# Minibinder design review: a Leptospira hemerythrin-like protein

The target is a hemerythrin-like domain-containing protein from Leptospira, and the sequence used may be a single domain of it. Its binding site combines helical surface with adjoining loops and mixes hydrophobic, polar and charged side chains.

Target sequence: MQTQVYKKQNEVLKRLVIELIRILRTDSVTNRVSEVLDILATVNAKLNEHLMTESSLILLELLPEEKLLGEEFEFCTKLNRNELKNRFRQYITMWSLPSLILERPSSFVNDSNEQMDWLYIRLQCEIEHLFPILNNSFVVSEKIG

Starting binder, 63 residues in three helices: PPAGSPTERRLRRLFREAAELFEDDPEKAREVLEEALRLLENPKRRRLARESIEQLEDAIAEA

Computed backbone of the complex, before any changes:
């Protein structure tokens, strides 16, 4: 079912984000530039896939039905899917050359932590506020009230 | 308007058609969502539909 695919994609992305944060915090990134860039490329590809799945679920489960969209949904979707995709792509493009990372490792780490923090917050918000609406679990509870 | 209104039934069909086309025929999916956007009045639903159109436009440009 597509909502379970969405949830699994969320879990995979969170694991990749956590692993990257761990490397950035505990290791010299200059010794692991190739590995870090590979993880980032994987995050980018999976994020794009994830946002496409989210779009499909919104079209199938949210937009055809007249559901109440609360403040938490608005907060989670404040940065729209295309802006989120493009912002991450711009960050990846900025750091696409290993020589730049080696030249400016502290700037790379700072930018990467900001991107990973933001992405993790969005992924957590999905589970707490978007997934229940998209999976119809939250809607069932409201109809009883 | 009620879920059974002619407009809401048309919107439901358009959204499901767009979802079917979203990855396979993004040009057609965009056209379908543009039609849905012309029928939508709720600002939140309009915003979400526009976001999907923007994604399709980027996918078309990347192809």
């Amino acid at each position: 079912m597509q909502t379970q695919v969405y949830k699994k994609q969320n879990e995979v992305l969170k694991r990749l984000v956590i692993e990257l944060i761990r490397i950035l915090r505990t290791d010299s990134v200059t010794n692991r530039v190739s590995e870090v860039l590979d993880i980032l490329a994987t995050v980018n590809a999976k994020l794009n896939e994830h946002l496409m799945t989210e779009s499909s679920l919104i079209l199938l489960e949210l937009l055809p039905e007249e559901k109440l969209l609360g403040e938490e949904f608005e907060f989670c979707t404040k940065l729209n899917r295309n802006e989120l995709k493009n912002r991450f792509r711009q960050y990846i493009t900025m750091w696409s050359l290993p020589s730049l990372i080696l030249e400016r490792p502290s700037s790379f780490v700072n930018d990467s932590n900001e991107q990973m923090d933001w992405l993790y917050i969005r992924l957590q918000c999905e589970i707490e506020h978007l997934f229940p609406i998209l999976n119809n679990s939250f809607v069932v509870s409201e109809k009883i009230g | 308007p009620p879920a059974g209104s002619p407009t809401e039934r048309r919107l439901r069909r358009l959204f499901r058609e767009a979802a079917e086309l979203f990855e396979d025929d993004p040009e057609k999916a965009r056209e379908v969502l543009e039609e849905a956007l012309r029928l939508l009045e709720n600002p939140k639903r309009r915003r979400l539909a526009r976001e999907s159109i923007e994604q399709l436009e980027d996918a078309i440009a990347e192809a």

All structures and binding outcomes here are computed predictions, and none is measured experimentally.

At the start, binder helix 1 lies against target M52, L59, L60, L63 and P64, while helix 3 reaches target L69, E74, R81, N82 and K85. Each round mutates the template, meaning the best design so far.

## Round 1: R12N + Q55M

Binder R12 rests on target P64, and Q55 hydrogen-bonds to target S55 and R81. Predicted affinity increases, and this design becomes the template.

N12 still touches target P64, while M55 packs against target L51, M52, R81 and N82. A flexible, nonpolar side chain may suit this partly hydrophobic spot better than an amide, though the round does not separate the two mutations.

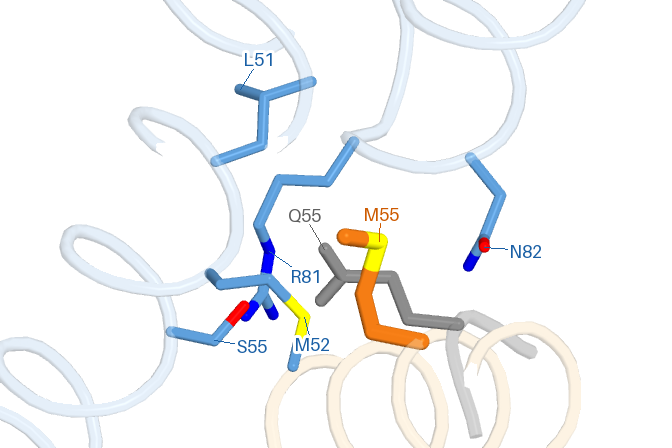
Q55M beside target L51, M52, S55, R81 and N82, with the old side chain gray, the new one orange and target residues blue. These views use one predicted model apiece and draw its polar contacts as dashes; the description keeps to bonds found in a majority of the models.

## Round 2: F15Y + L48Y

Binder F15 contacts target L59, L63 and P64, and L48 sits against target I58, L63 and F73. The pair underperforms in silico and is dropped.

Y15 loses target L59. Y48 gives up target I58 and L63 for L69 and a hydrogen bond to T77. The added polar bond probably does not repay the lost hydrophobic packing.

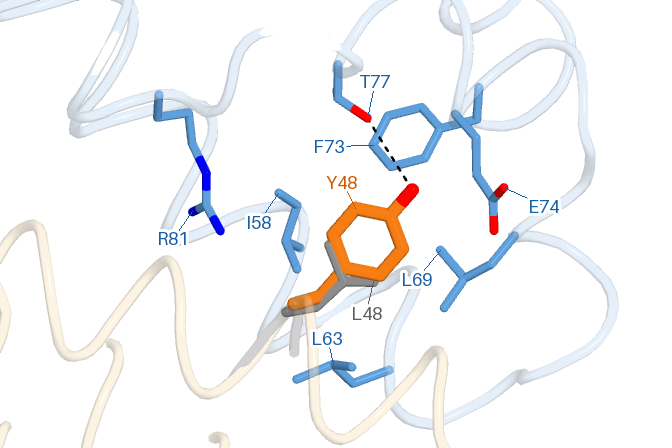
L48Y among target I58, L63, L69, F73 and T77.

## Round 3: S52F

Binder S52, in helix 3, hydrogen-bonds to target R81. With phenylalanine here, predicted affinity decreases, so serine stays.

The ring reaches target S55, I58, L59 and R81, but that arginine loses its hydrogen bonds to both the serine and the binder's L48 backbone. Extra bulk seems to disturb a useful polar arrangement.

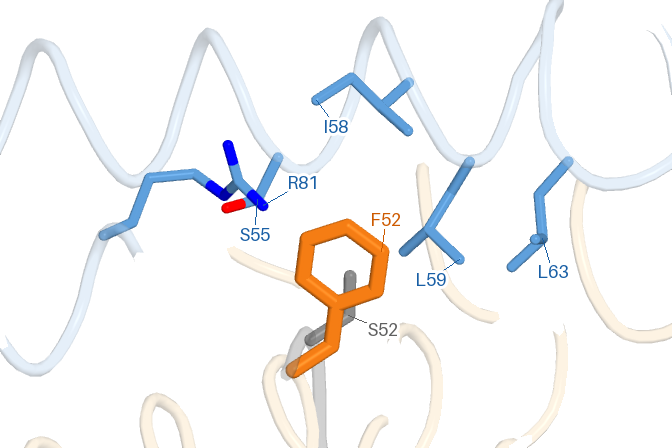
S52F with target S55, I58, L59 and R81.

## Round 4: K44Q + R45W

Binder K44 forms a salt bridge with target E74. R45 forms one with target E66 and also bonds to the target's L63 backbone. This variant underperforms the template in silico.

Q44 hydrogen-bonds to target E74, and W45 spreads over target L62, L63, E66, K67 and L69. Both salt bridges and both residues' bonds to the target backbone disappear, which may outweigh the broader packing.

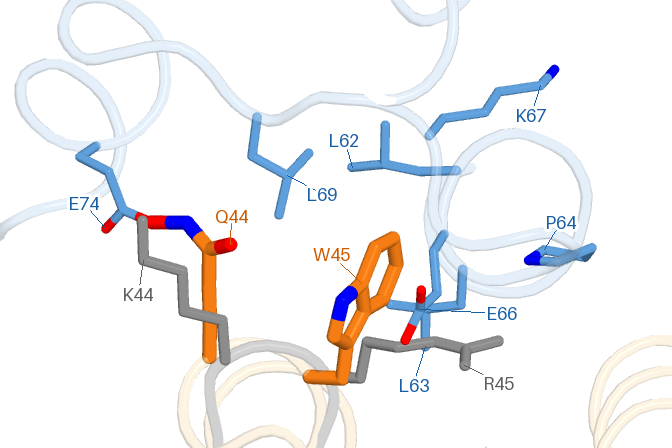
K44Q + R45W near target L63, E66, L69 and E74.

## Round 5: N12R + R46A

Binder N12 touches target P64, whereas R46 has no stable target partner. Predicted affinity is essentially unchanged, and the template stands.

R12 only grazes target P64, and A46 stays out of contact. Restoring arginine at no evident cost suggests that Q55M drives the gain in round 1, provided R46A masks nothing.

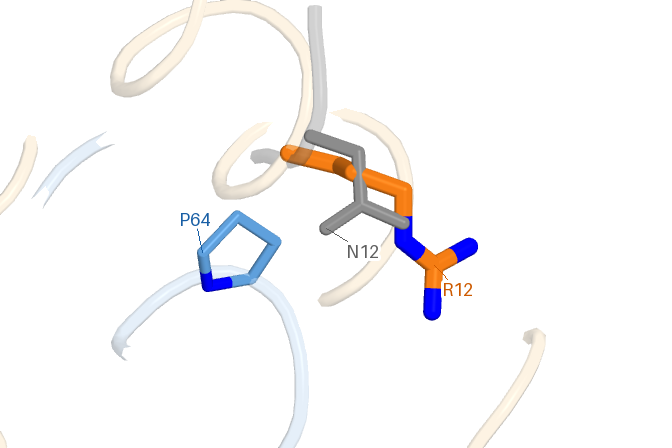
N12R next to target P64.

## Round 6: L33Y + A49I

Binder L33, in helix 2, leans on target L59, and A49 just brushes target L63. Predicted affinity decreases sharply, and neither mutation is kept.

The binder can no longer be placed reliably, so there are no contacts to interpret. One or both larger side chains may crowd the helical bundle or its seat on the target.

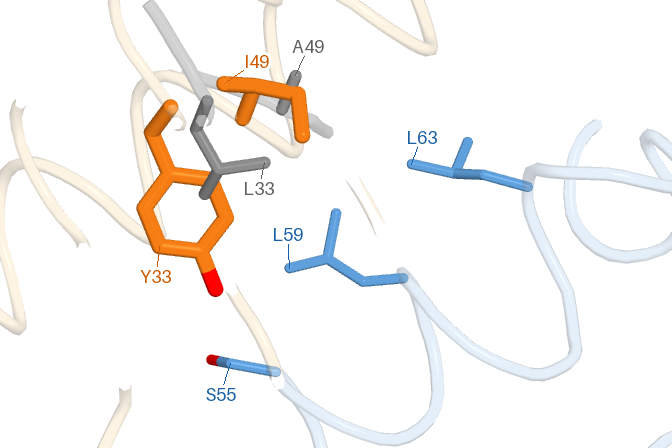
L33Y + A49I with target S55, L59 and L63.

## Round 7: L11I + S52L

Binder L11 makes no lasting target contact, while S52 bonds to target R81. In silico, the combination underperforms the template.

I11 remains off the interface, and L52 meets target S55 and L59. As with S52F, target R81 loses its bonds to binder positions 48 and 52, making S52L the likelier cause.

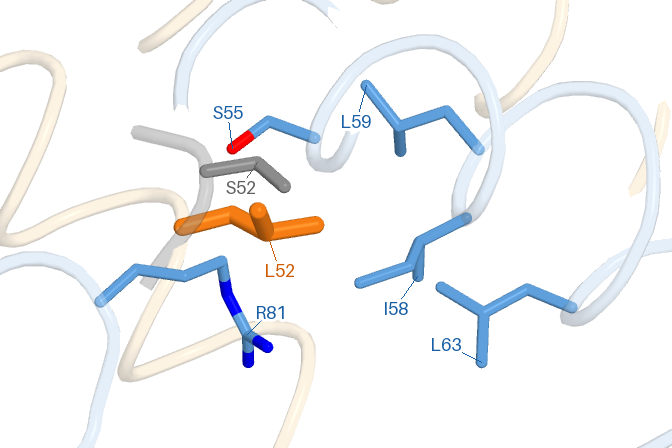
S52L facing target S55, L59 and R81.

## Round 8: N12V

Binder N12 lies against target P64. Valine leaves predicted affinity about level and is not adopted.

V12 makes the same contact and nothing else shifts, so this position appears tolerant of quite different side chains.

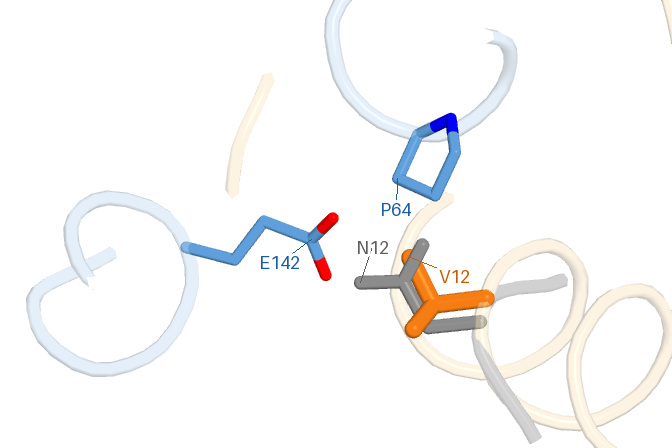
N12V with target P64 and E142.

## Round 9: F15W + S52A

Binder F15 covers target L59, L63 and P64, and S52 bonds to target R81. The variant roughly matches the template in silico and does not replace it.

W15 keeps the same partners, while A52 only skims target L59. Target R81 again loses its bonds to binder positions 48 and 52. Unless W15 compensates, bulk therefore explains rounds 3 and 7 better than lost hydrogen bonds alone.

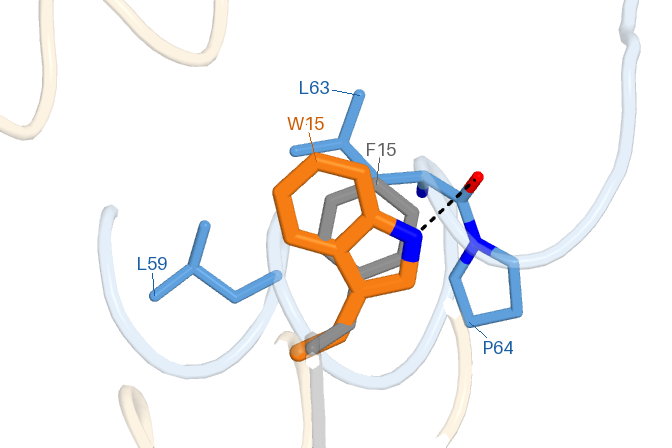
F15W against target L59, L63 and P64.

## Round 10: F15A

This mutation removes the binder ring that spans target L59, L63 and P64. Predicted affinity decreases, leaving the template in place.

A15 retains target L63 and P64 but not L59, and binder R45 and L48 stop packing against target L63. A methyl group is probably too small for this hydrophobic patch.

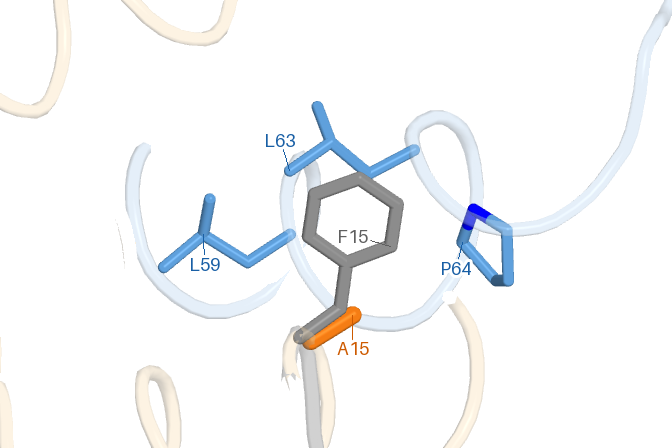
F15A beside target L59, L63 and P64.

## Round 11: F15A + M55F

In the template, F15 sits on target L59, L63 and P64, and M55 on target L51, M52, R81 and N82. The double mutant underperforms by a wide margin in silico.

A15 makes only glancing contacts. F55 adds target S55 and K85, but binder F22 loses target M52 and S55, and binder A19 loses target L59. The drop exceeds that of F15A alone, suggesting that the rigid ring displaces helix 1.

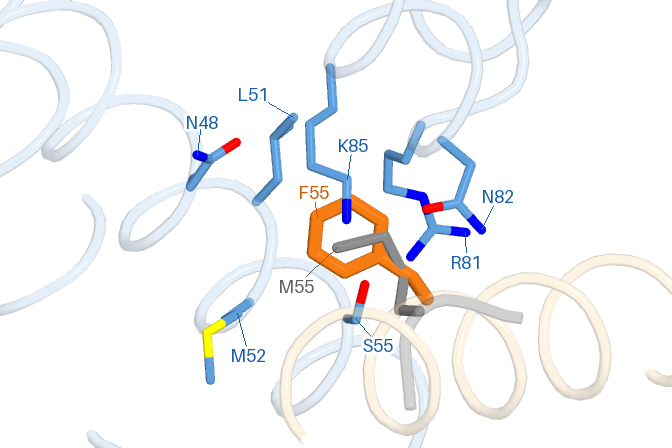
M55F among target L51, M52, S55, R81 and K85.

## Round 12: F15V + M55F

Valine replaces binder F15 at the patch around target L63, and phenylalanine replaces M55 beside target L51 and M52. Predicted affinity decreases relative to the template, though less than in round 11.

V15 holds no consistent target contact, while F55 adds target K85. Binder A19 and F22 lose the same contacts as before, again pointing to the ring. The contacts do not explain why valine softens the loss.

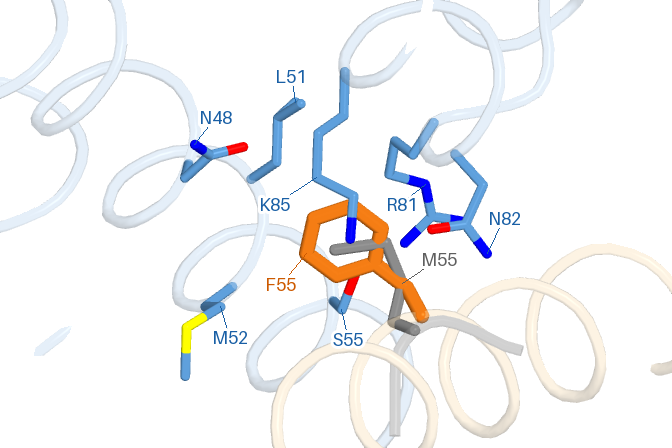
M55F with target L51, M52, R81, N82 and K85.

## Round 13: F15L

Leucine takes the place of binder F15, which touches target L59, L63 and P64. The mutant outperforms in silico and becomes the template.

L15 keeps target L63 and P64. Binder A19 gains a backbone hydrogen bond with target S56, binder F22 also reaches that serine, and binder L40 meets target L63, although the salt bridge from binder R45 to target E66 goes. Leucine may be long enough to cover the patch yet compact enough to let helix 1 settle closer.

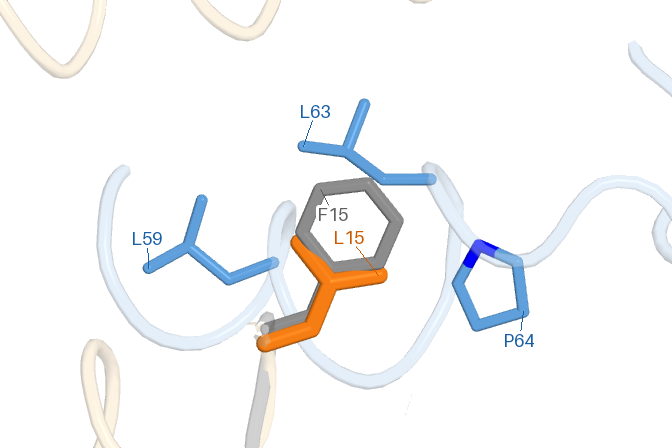
F15L alongside target L59, L63 and P64.

## Round 14: A18Y + L40H

Binder A18 lightly contacts target L59, and L40, in a loop, rests on target L63 and E65. A large decrease in predicted affinity follows, and the pair is discarded.

The prediction yields no dependable binding arrangement. Tyrosine may not fit the space alanine occupies, or histidine may be too polar beside target L63.

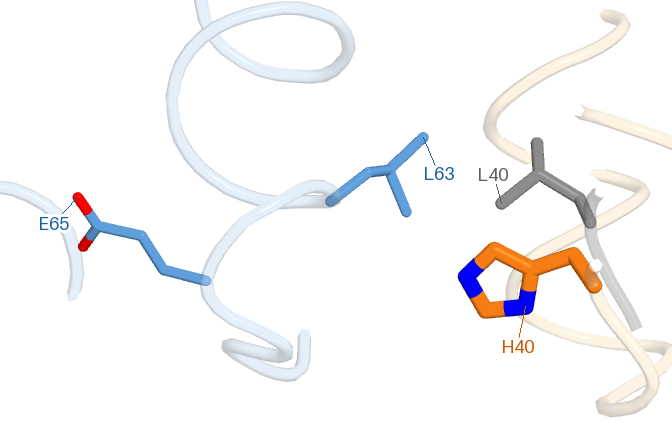
L40H near target L63 and E65.

## Round 15: E41K + M55Q

Binder E41 has a backbone hydrogen bond with target E65 despite their like charges, and M55 nestles against target L51, M52, R81 and N82. The variant falls far below the template in predicted affinity.

K41 loses steady contact instead of forming a salt bridge. Q55 keeps methionine's neighbours and bonds to target S55, but binder F22 loses target M52 and S55. This fits a preference for methionine, although the lost loop contact could matter too.

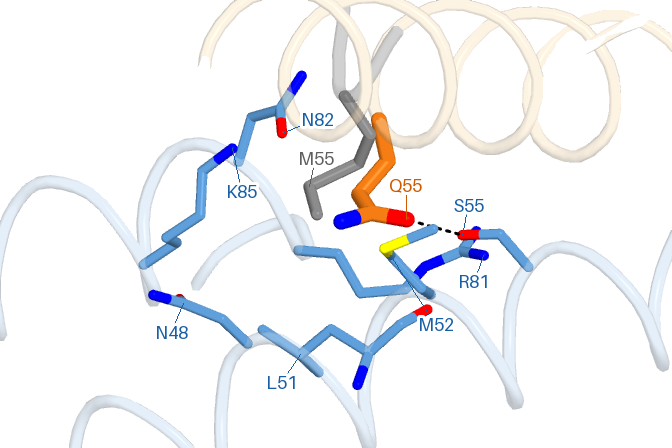
M55Q amid target L51, M52, S55, R81 and N82.

## Round 16: M55E + D58H

Binder M55 adjoins target L51 and M52, and D58 forms a salt bridge with target K85. In silico, this design underperforms heavily and is set aside.

No trustworthy complex emerges. Placing a charge against hydrophobic residues and removing the lysine's acidic partner are both plausible causes.

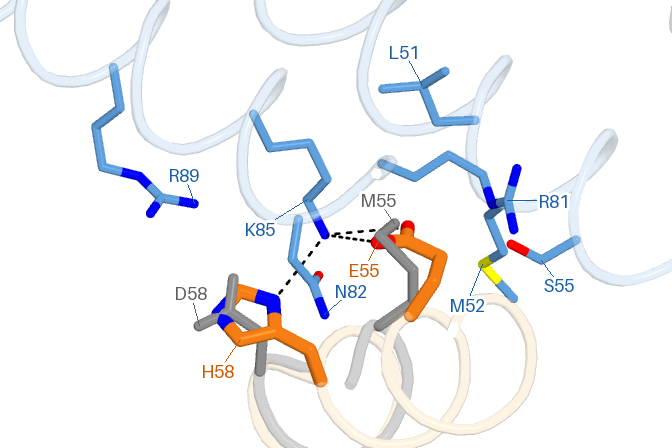
M55E + D58H with target L51, M52, K85 and R89.

## Round 17: R45D + A49L

Binder R45 now hydrogen-bonds to the target backbone at L62, L63, P64 and K67, while A49 scarcely reaches target L63. Predicted affinity holds about steady, so the template is retained.

D45 forms a salt bridge with target K67, and both new residues contact target L62. These gains may offset the lost backbone bonds, suggesting that the target loop can be engaged in more than one way.

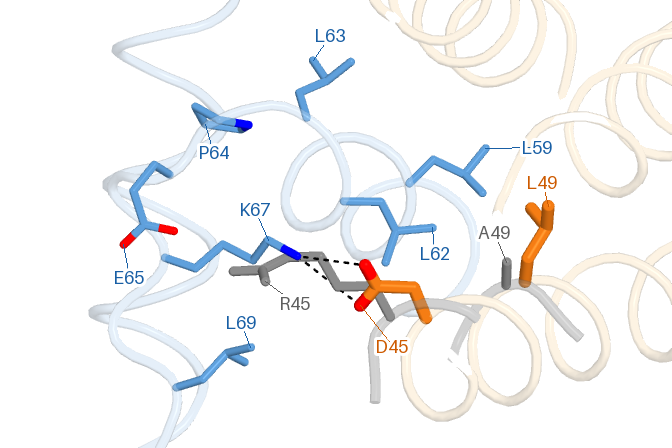
R45D + A49L beside target L62, L63, P64 and K67.

## Round 18: E23I + K44A

Binder E23 lies on target M52, and K44 pairs with target E74. Predicted affinity increases, and both mutations enter the template.

I23 keeps the contact with target M52, while A44 gives up the salt bridge and only grazes target L69. A nonpolar side chain plausibly suits the methionine better than a carboxylate does, but neither mutation is tested alone.

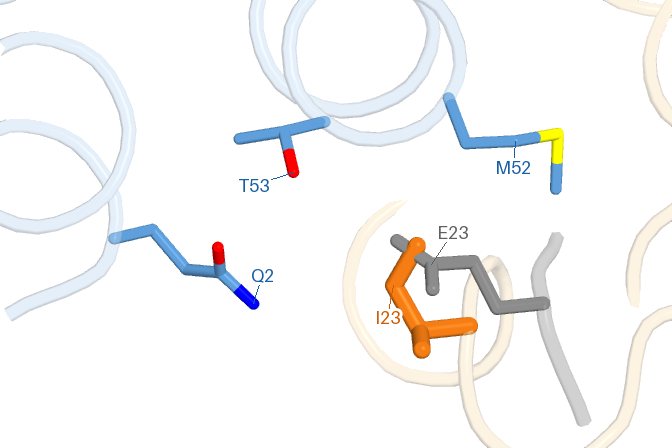
E23I with target Q2, M52 and T53.

## Final design: R12N + F15L + E23I + K44A + Q55M

The round 18 design is the best overall. It far outperforms the start in silico, and its interface is predicted with confidence.

Final sequence: PPAGSPTERRLNRLLREAAELFIDDPEKAREVLEEALRLLENPARRRLARESIEMLEDAIAEA

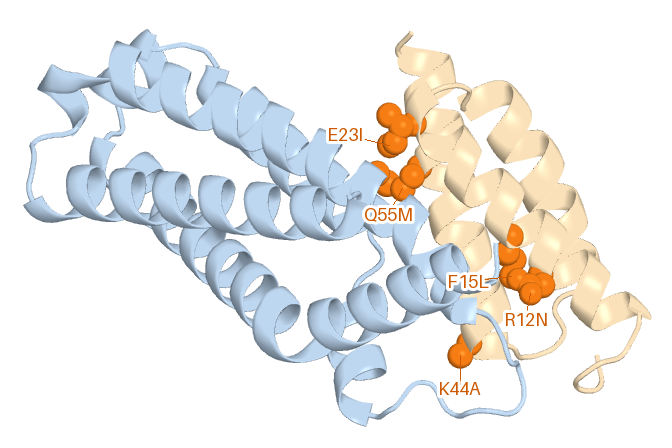
The final complex, with the target pale blue, the binder pale orange and side chains that differ from the start as orange spheres.

## What this target wants from a binder

The predictions favor hydrophobic side chains of moderate size across target L51, M52, L59, L62 and L63. At binder position 15, leucine does best, alanine appears too small, and aromatic rings offer no advantage. Methionine is favored at binder position 55, where designs that swap in phenylalanine, glutamine or glutamate all fare worse, each alongside a second mutation. Binder A19, F22, I23, L33 and L48 complete the modelled hydrophobic face, though A19 and F22 are never varied.

Around that face, the favored design keeps binder S52 small beside target R81 and sets acidic E51, D58 and E62 against target R81, K85 and R89. Binder residues 40 to 42 meet target E65, and binder R45 holds the nearby target backbone, although R45D + A49L does about as well. Binder position 12 is permissive, and the salt bridge from binder K44 is dispensable, at least alongside E23I.

The predictions argue against large side chains at binder position 52 and against the pairs L33Y + A49I, A18Y + L40H and M55E + D58H. More contacts from one residue do not ensure higher predicted affinity: the favored side chains appear to fill their own space while leaving their neighbours seated on the target.